Engineer: The target is a bacterial HEPN domain-containing protein: MAGRMNTYAEFAENDYKFFRQSYDSGNKGSALAALGQSICERYLKHIISECAHPENESEAVSKESVLRTHSLRRLMRYISGDMGIDIPDETESALDRIDGFYFTTRYPGDDSFIPTERDIDRADKAVHLCRDFVFQTMSEIEQK

The starting nanobody, numbered sequentially rather than by an antibody scheme, is: EVQLVESGGGLVQAGGSLRLSCVASGIKLEDLILAWYRQPPGNERDWVATILGDDVGAADSVKGRFTVSRDNAKNTLYLQMNSLEPEDTATYYCWDLGREIWGQGTLVTVSS

Analyst: Every structure and effect here is a prediction, and none rests on a binding measurement.

Engineer: What happens to binding when the binder carries T50D, L52F and R99K?

Analyst: It probably deteriorates, so the starting design remains the parent sequence. In CDR2, T50 and L52 rest against target F18, and L52 also meets target A31. The mutant has no reliable pose, but aspartate may put a charge on this nonpolar patch, and phenylalanine may crowd it. R99K retains the positive charge that lies near target R106 in the parent.

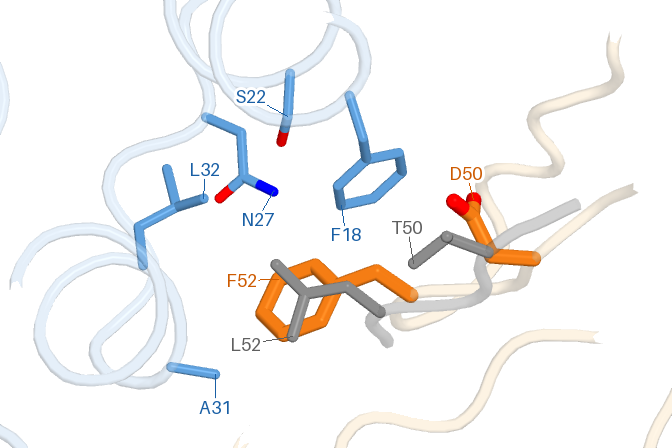
L52F and T50D overlaid on the parent's pose near target F18 and A31, with old side chains gray, new ones orange and target residues blue. Each close-up shows one of several predicted models, with close polar atoms joined by dashes; some don't hold up in repeat predictions, and the text doesn't count them.

Engineer: Would L97T hurt the binder's grip on the target?

Analyst: No, it is predicted to improve it, and this mutant becomes the parent sequence. In CDR3, L97 lies against target D15 and L35. The smaller threonine gives up that packing, and its backbone hydrogen-bonds to target R42. Binder D55 also gains contact with target F18, while binder R99 is no longer close to the like-charged target R106. A shorter side chain may let the loop settle more comfortably.

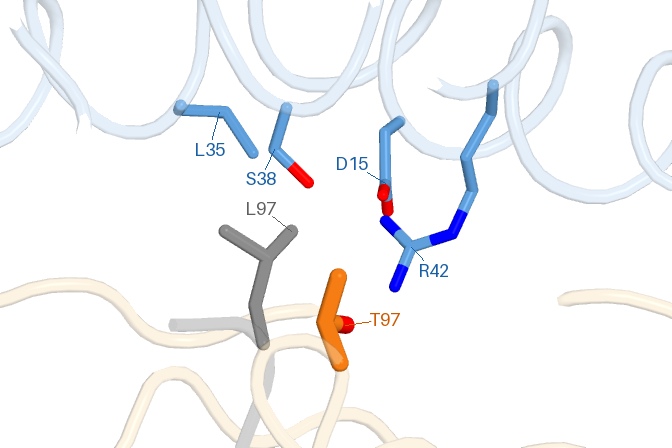
L97T with target D15, L35, S38 and R42.

Engineer: Does the I33F, G57A mutant show enhanced affinity over the parent sequence?

Analyst: No, predicted affinity is greatly diminished, and both changes are dropped. I33 in CDR1 sits against target L35, while G57 in CDR2 only grazes target F18 and Q21. No dependable pose emerges. A ring may be too bulky at position 33, though its effect cannot be separated from the alanine's.

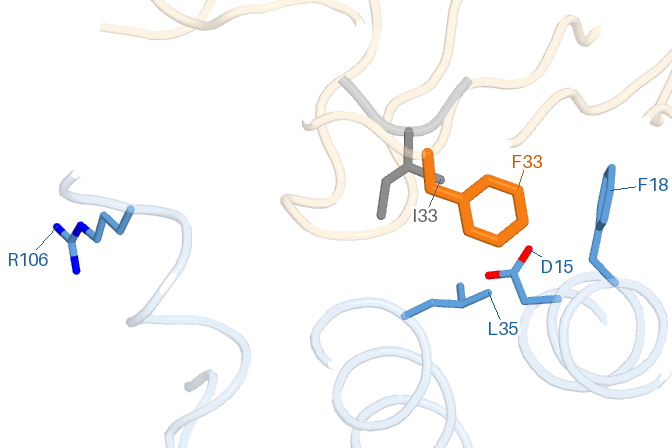
I33F with target D15, F18, L35 and R106.

Engineer: Is L52F alone tolerated without loss of affinity?

Analyst: No, the prediction is a loss, so leucine stays. It nestles among target F18, A31 and L32, whereas the mutant cannot be placed with confidence. Both side chains are hydrophobic, which suggests that the larger, rigid ring is the wrong shape for this patch.

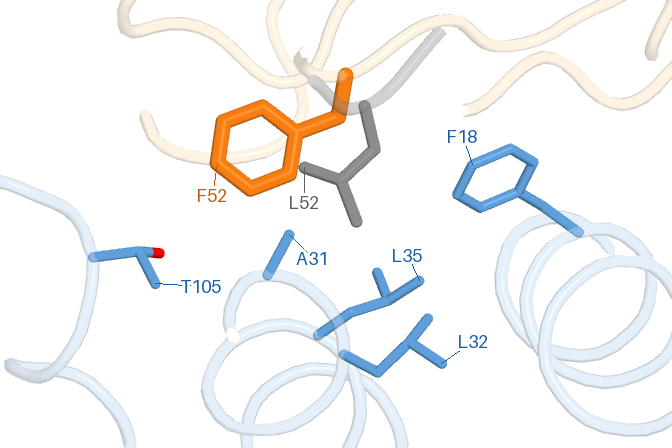
L52F with target F18, A31 and L32.

Engineer: What outcome would you anticipate for D55N?

Analyst: Essentially no change in predicted binding, so the parent sequence stands. Binder D55 contacts target F18 and N27 and hydrogen-bonds to target S22 and N27. The similarly sized asparagine keeps all of that except the bond to N27, so the negative charge seems dispensable.

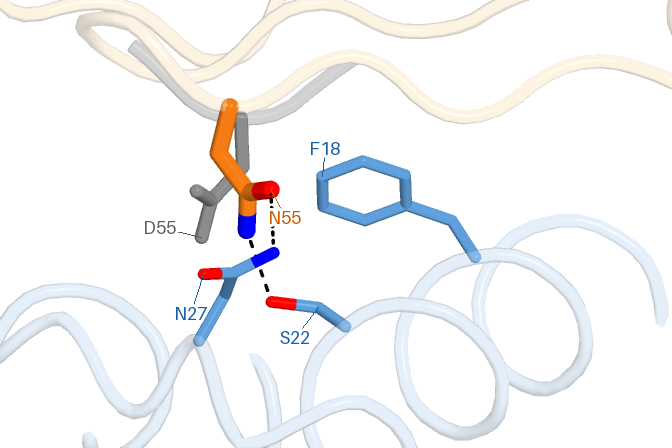
D55N with target F18, S22 and N27.

Engineer: What is the expected affinity change for D31F, G98S and R99P together?

Analyst: A predicted decrease, and none is kept. Binder D31 has no consistent partner, while G98 and R99 just brush target Y102 and Y107, respectively. Losing a flexible glycine and adding a proline could distort CDR3, but the mutant's placement is too uncertain for contacts to explain the result.

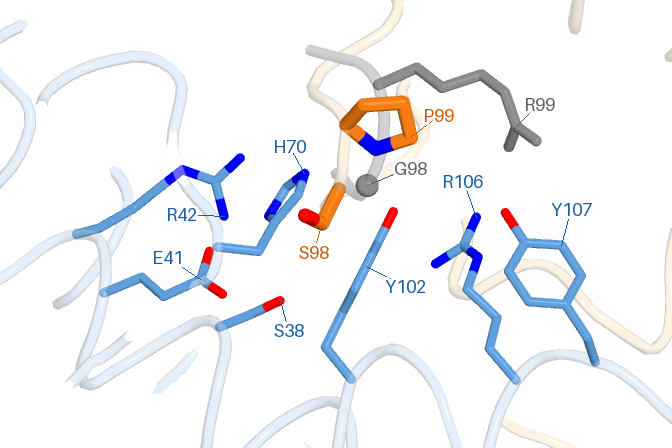
G98S and R99P with target Y102, R106 and Y107.

Engineer: How does binding respond to D31Y, G57R and A58G?

Analyst: It probably deteriorates sharply, so the parent sequence is unchanged. Binder D31 makes no lasting contact, G57 skims target F18 and Q21, and A58 skims Q21. The mutant has no credible pose. Arginine might be repelled by target K17, or the new glycine might loosen the backbone, but neither change is isolated.

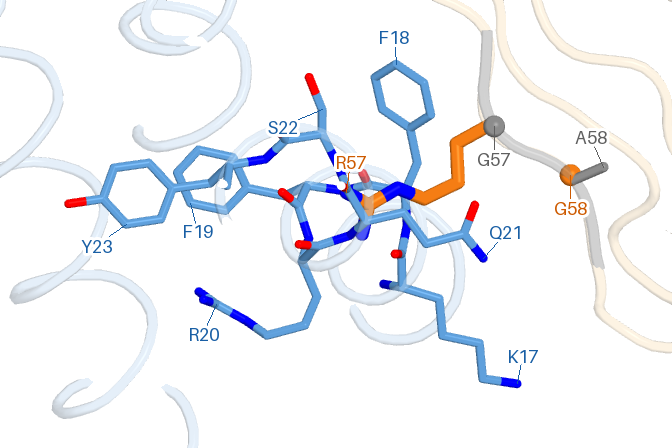
G57R and A58G overlaid on the parent's pose near target K17, F18 and Q21.

Engineer: Would T97N with G98L weaken the binder's hold?

Analyst: No, the modelled hold improves, and this is the new parent sequence. Binder N97 keeps the backbone bond to target R42 and adds a hydrogen bond to target D15. Where glycine hardly reaches target Y102, L98 bonds to it through its backbone and packs against target A34 and R106. Binder E100 loses its packing with R42. The added polar contact, the added nonpolar surface or both could account for the gain.

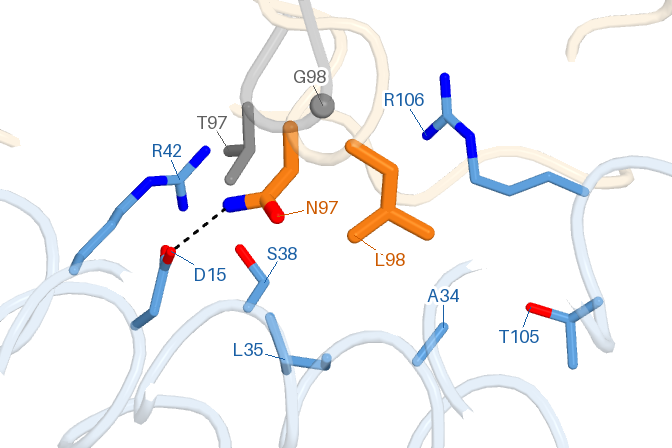
T97N and G98L with target D15, A34, R42 and R106.

Engineer: Does L98F enhance affinity over this parent sequence?

Analyst: No, computed affinity is comparable, and leucine stays. The ring lies against target Y102, R106 and Y107, giving up the contact with target A34 and the backbone bond to Y102. Binder N97 gains a hydrogen bond to target R42, while binder L52 leaves target L32. The gains and losses appear to cancel.

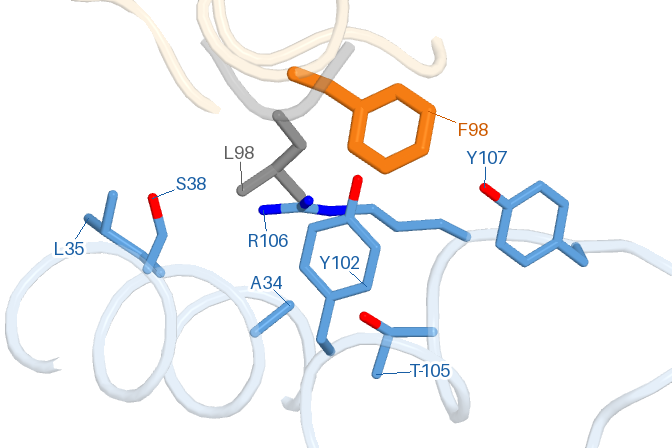
L98F with target A34, Y102, R106 and Y107.

Engineer: Are I33F and E100Q tolerated together?

Analyst: No, much of the predicted affinity is lost, and neither is kept. In the parent, I33 meets target L35 and E100 forms a salt bridge with target R42, which neutral glutamine cannot do. There is no trustworthy pose to apportion blame, though I33F again accompanies a steep fall, consistent with crowding.

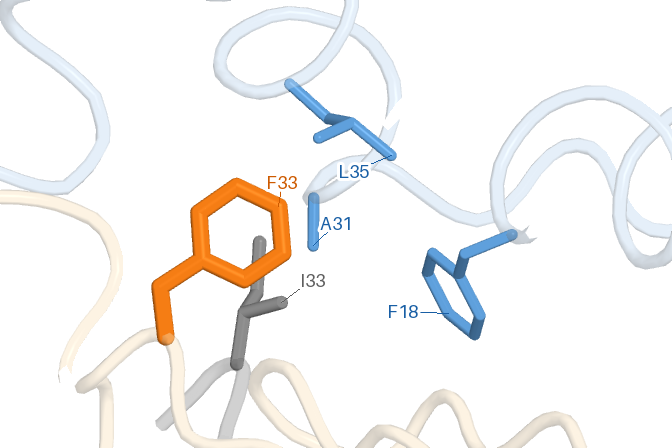
I33F with target F18, A31 and L35.

Engineer: What would you anticipate from L52G with R99F?

Analyst: A decline in predicted binding, so the parent sequence stays. Binder L52 covers target F18, A31 and L32, but glycine leaves only a faint touch on F18. F99 removes a like-charge pairing with target R106 and leans on target Y107, and binder N97 gains a hydrogen bond to target S38. Those benefits seem too small to repay the lost hydrophobic packing.

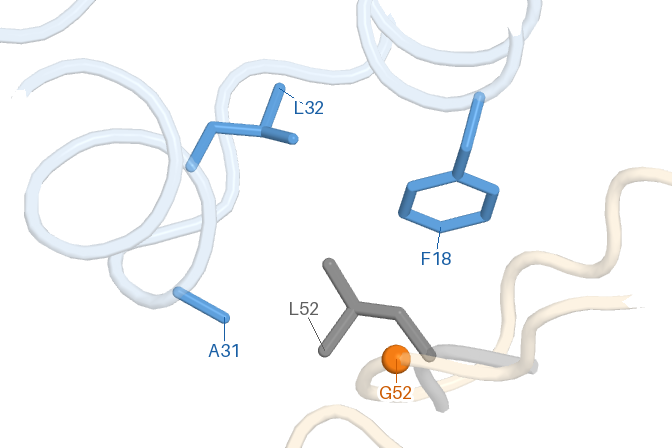
L52G with target F18, A31 and L32.

Engineer: How is affinity expected to change with T50V, D55F and L98E?

Analyst: A large decrease is expected, and all three are discarded. Binder T50 touches target F18, D55 hydrogen-bonds to target S22 and N27, and L98 rests on target A34 and R106. Phenylalanine cannot supply those side-chain bonds, and glutamate could put a charge against nonpolar A34. Without a reliable pose, these remain possibilities.

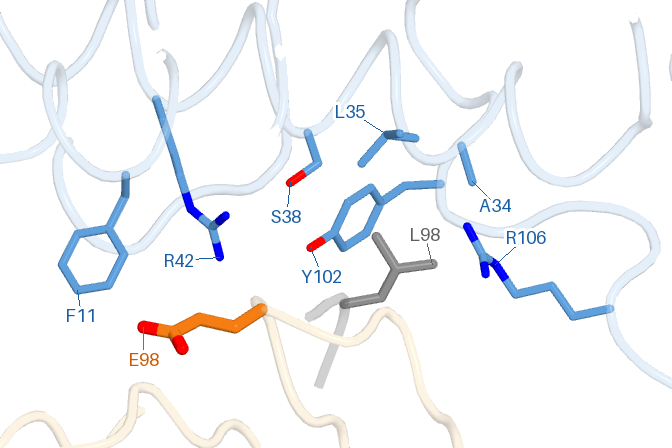
L98E with target A34, L35, Y102 and R106.

Engineer: What happens when the binder carries D55N and G57L?

Analyst: Binding probably improves, and both enter the parent sequence. Leucine turns glycine's glancing contact into packing against target K17, F18 and Q21, and binder V56 gains a backbone hydrogen bond to Q21. N55 keeps its contact with F18 and its bond to target N27, but loses the bond to target S22. Binder W47 and L52 lose contact with target K17 and L32, respectively. Since D55N alone is neutral in an earlier parent, leucine covering this helix surface is the likelier source of the gain.

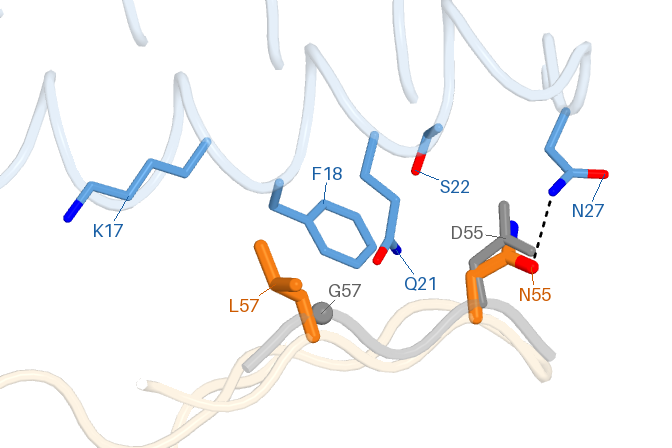
D55N and G57L with target K17, F18, Q21, S22 and N27.

Engineer: Would L57K hurt the binder's grip?

Analyst: Yes, it is predicted to weaken it severely, so leucine stays. Its packing against target K17, F18 and Q21 gives way to no well-defined pose. Lysine probably brings a positive charge beside K17 while covering F18 less well, which also fits the earlier mutant containing G57R.

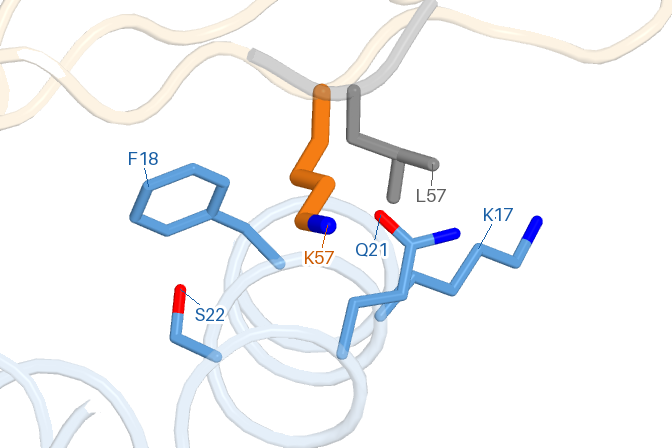
L57K with target K17, F18 and Q21.

Engineer: Does L57F with R99Y show enhanced affinity?

Analyst: No, modelled affinity is much diminished, and neither carries forward. The parent has L57 against target K17, F18 and Q21, and R99 hydrogen-bonded to the backbone of target R106. How the mutant sits is uncertain. The ring may fit poorly at 57, tyrosine may forfeit that bond, or both.

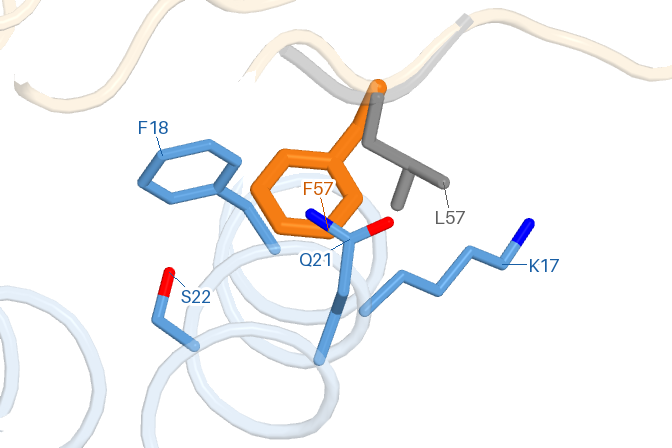
L57F overlaid on the parent's pose near target K17, F18 and Q21.

Engineer: Are K28T, V56I and N97T tolerated without loss of affinity?

Analyst: Yes, and predicted affinity even improves, making this the parent sequence. Binder position 28 has no steady contact before or after, and I56 keeps valine's backbone bond to target Q21. T97 retains the backbone bond to target R42 but loses the hydrogen bond to target D15. The contacts do not explain the gain, though they suggest the D15 bond is not essential.

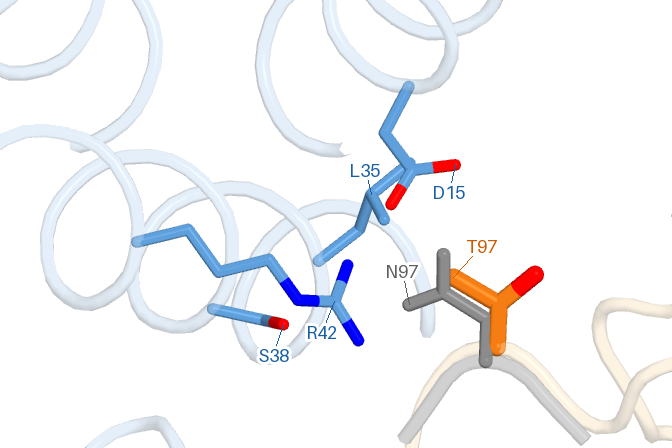
N97T with target D15, L35, S38 and R42.

Engineer: What outcome would you anticipate for L52V with L98I?

Analyst: A steep decline in computed binding, so both leucines stay. The shorter V52 holds target F18 but no longer reaches target A31. L98 now rests on target A34 and L35, and isoleucine trades L35 for target Y102. Binder N55 loses hydrogen bonds to target Q21 and S22, while T97 gains bonds to target D15 and R42. The new bonds apparently cannot offset the disturbed fit.

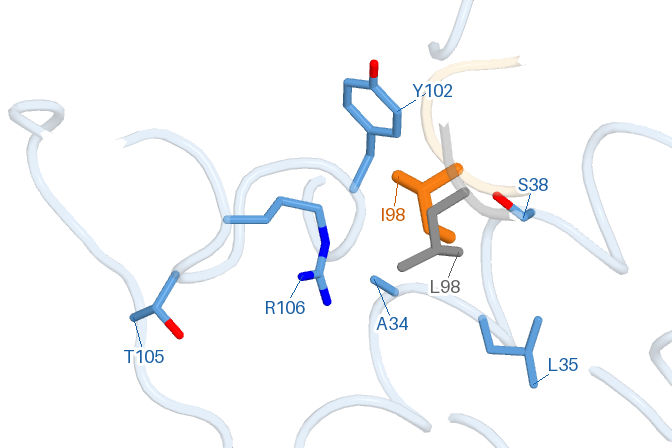
L98I with target A34, L35 and Y102.

Engineer: What is the expected affinity change for I33G with L98I?

Analyst: A large predicted decrease, and neither is kept. Glycine removes the packing of binder I33 against target A31 and L35. I98 touches target A34, Y102 and R106 but also leaves L35, and binder I56 loses its bond to target Q21. Binder L52 picks up L35 and T97 engages target D15, seemingly without compensating. Both L98I mutants fare badly, but each includes another change.

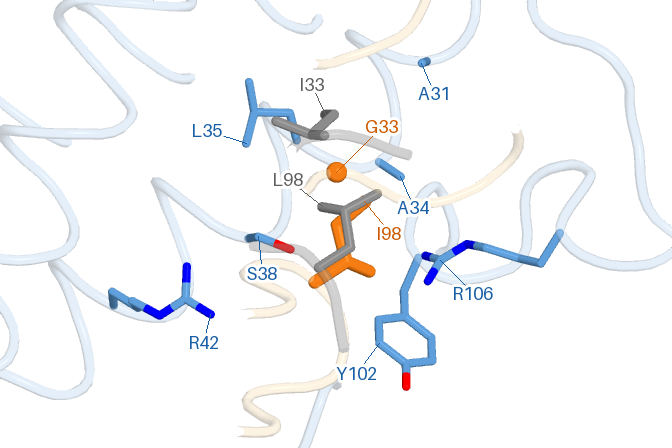
L98I and I33G with target A31, A34, L35 and Y102.

Engineer: Which design comes out best overall?

Analyst: The one carrying K28T, D55N, V56I, G57L, L97T and G98L. It is predicted to bind far better than the start, with a confidently modelled interface: EVQLVESGGGLVQAGGSLRLSCVASGITLEDLILAWYRQPPGNERDWVATILGDNILAADSVKGRFTVSRDNAKNTLYLQMNSLEPEDTATYYCWDTLREIWGQGTLVTVSS

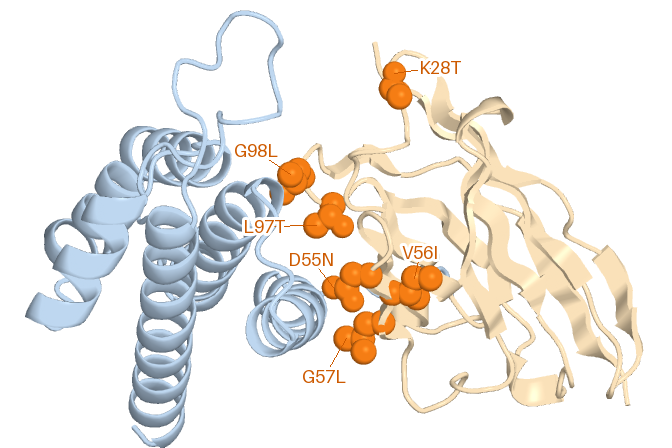
The whole final complex, with the target pale blue, the binder pale orange and side chains that differ from the start as orange spheres.

Engineer: What does this target want from a binder?

Analyst: The predictions favor medium-sized aliphatic side chains on its helices: binder I33 on target A31 and L35, L52 on target F18 and A31, L57 on target K17, F18 and Q21, and L98 on target A34 and L35. Phenylalanine is a comparable option at 98.

Around these, they favor polar contacts: binder N55 to target Q21 and S22, the backbones of binder I56 and T97 to target Q21 and R42, and a salt bridge from binder E100 to R42. Binder T50 helps cover F18. The framework, never varied, sets Y37 and W102 on target F11, W47 on target N14, and E44 against target R4.

They argue against phenylalanine at binder position 52 and lysine at 57. Less certainly, because the changes come in combination, they disfavor shrinking 33 or 52, a ring at 33 or 57, isoleucine or glutamate at 98, and removing the charge at 100.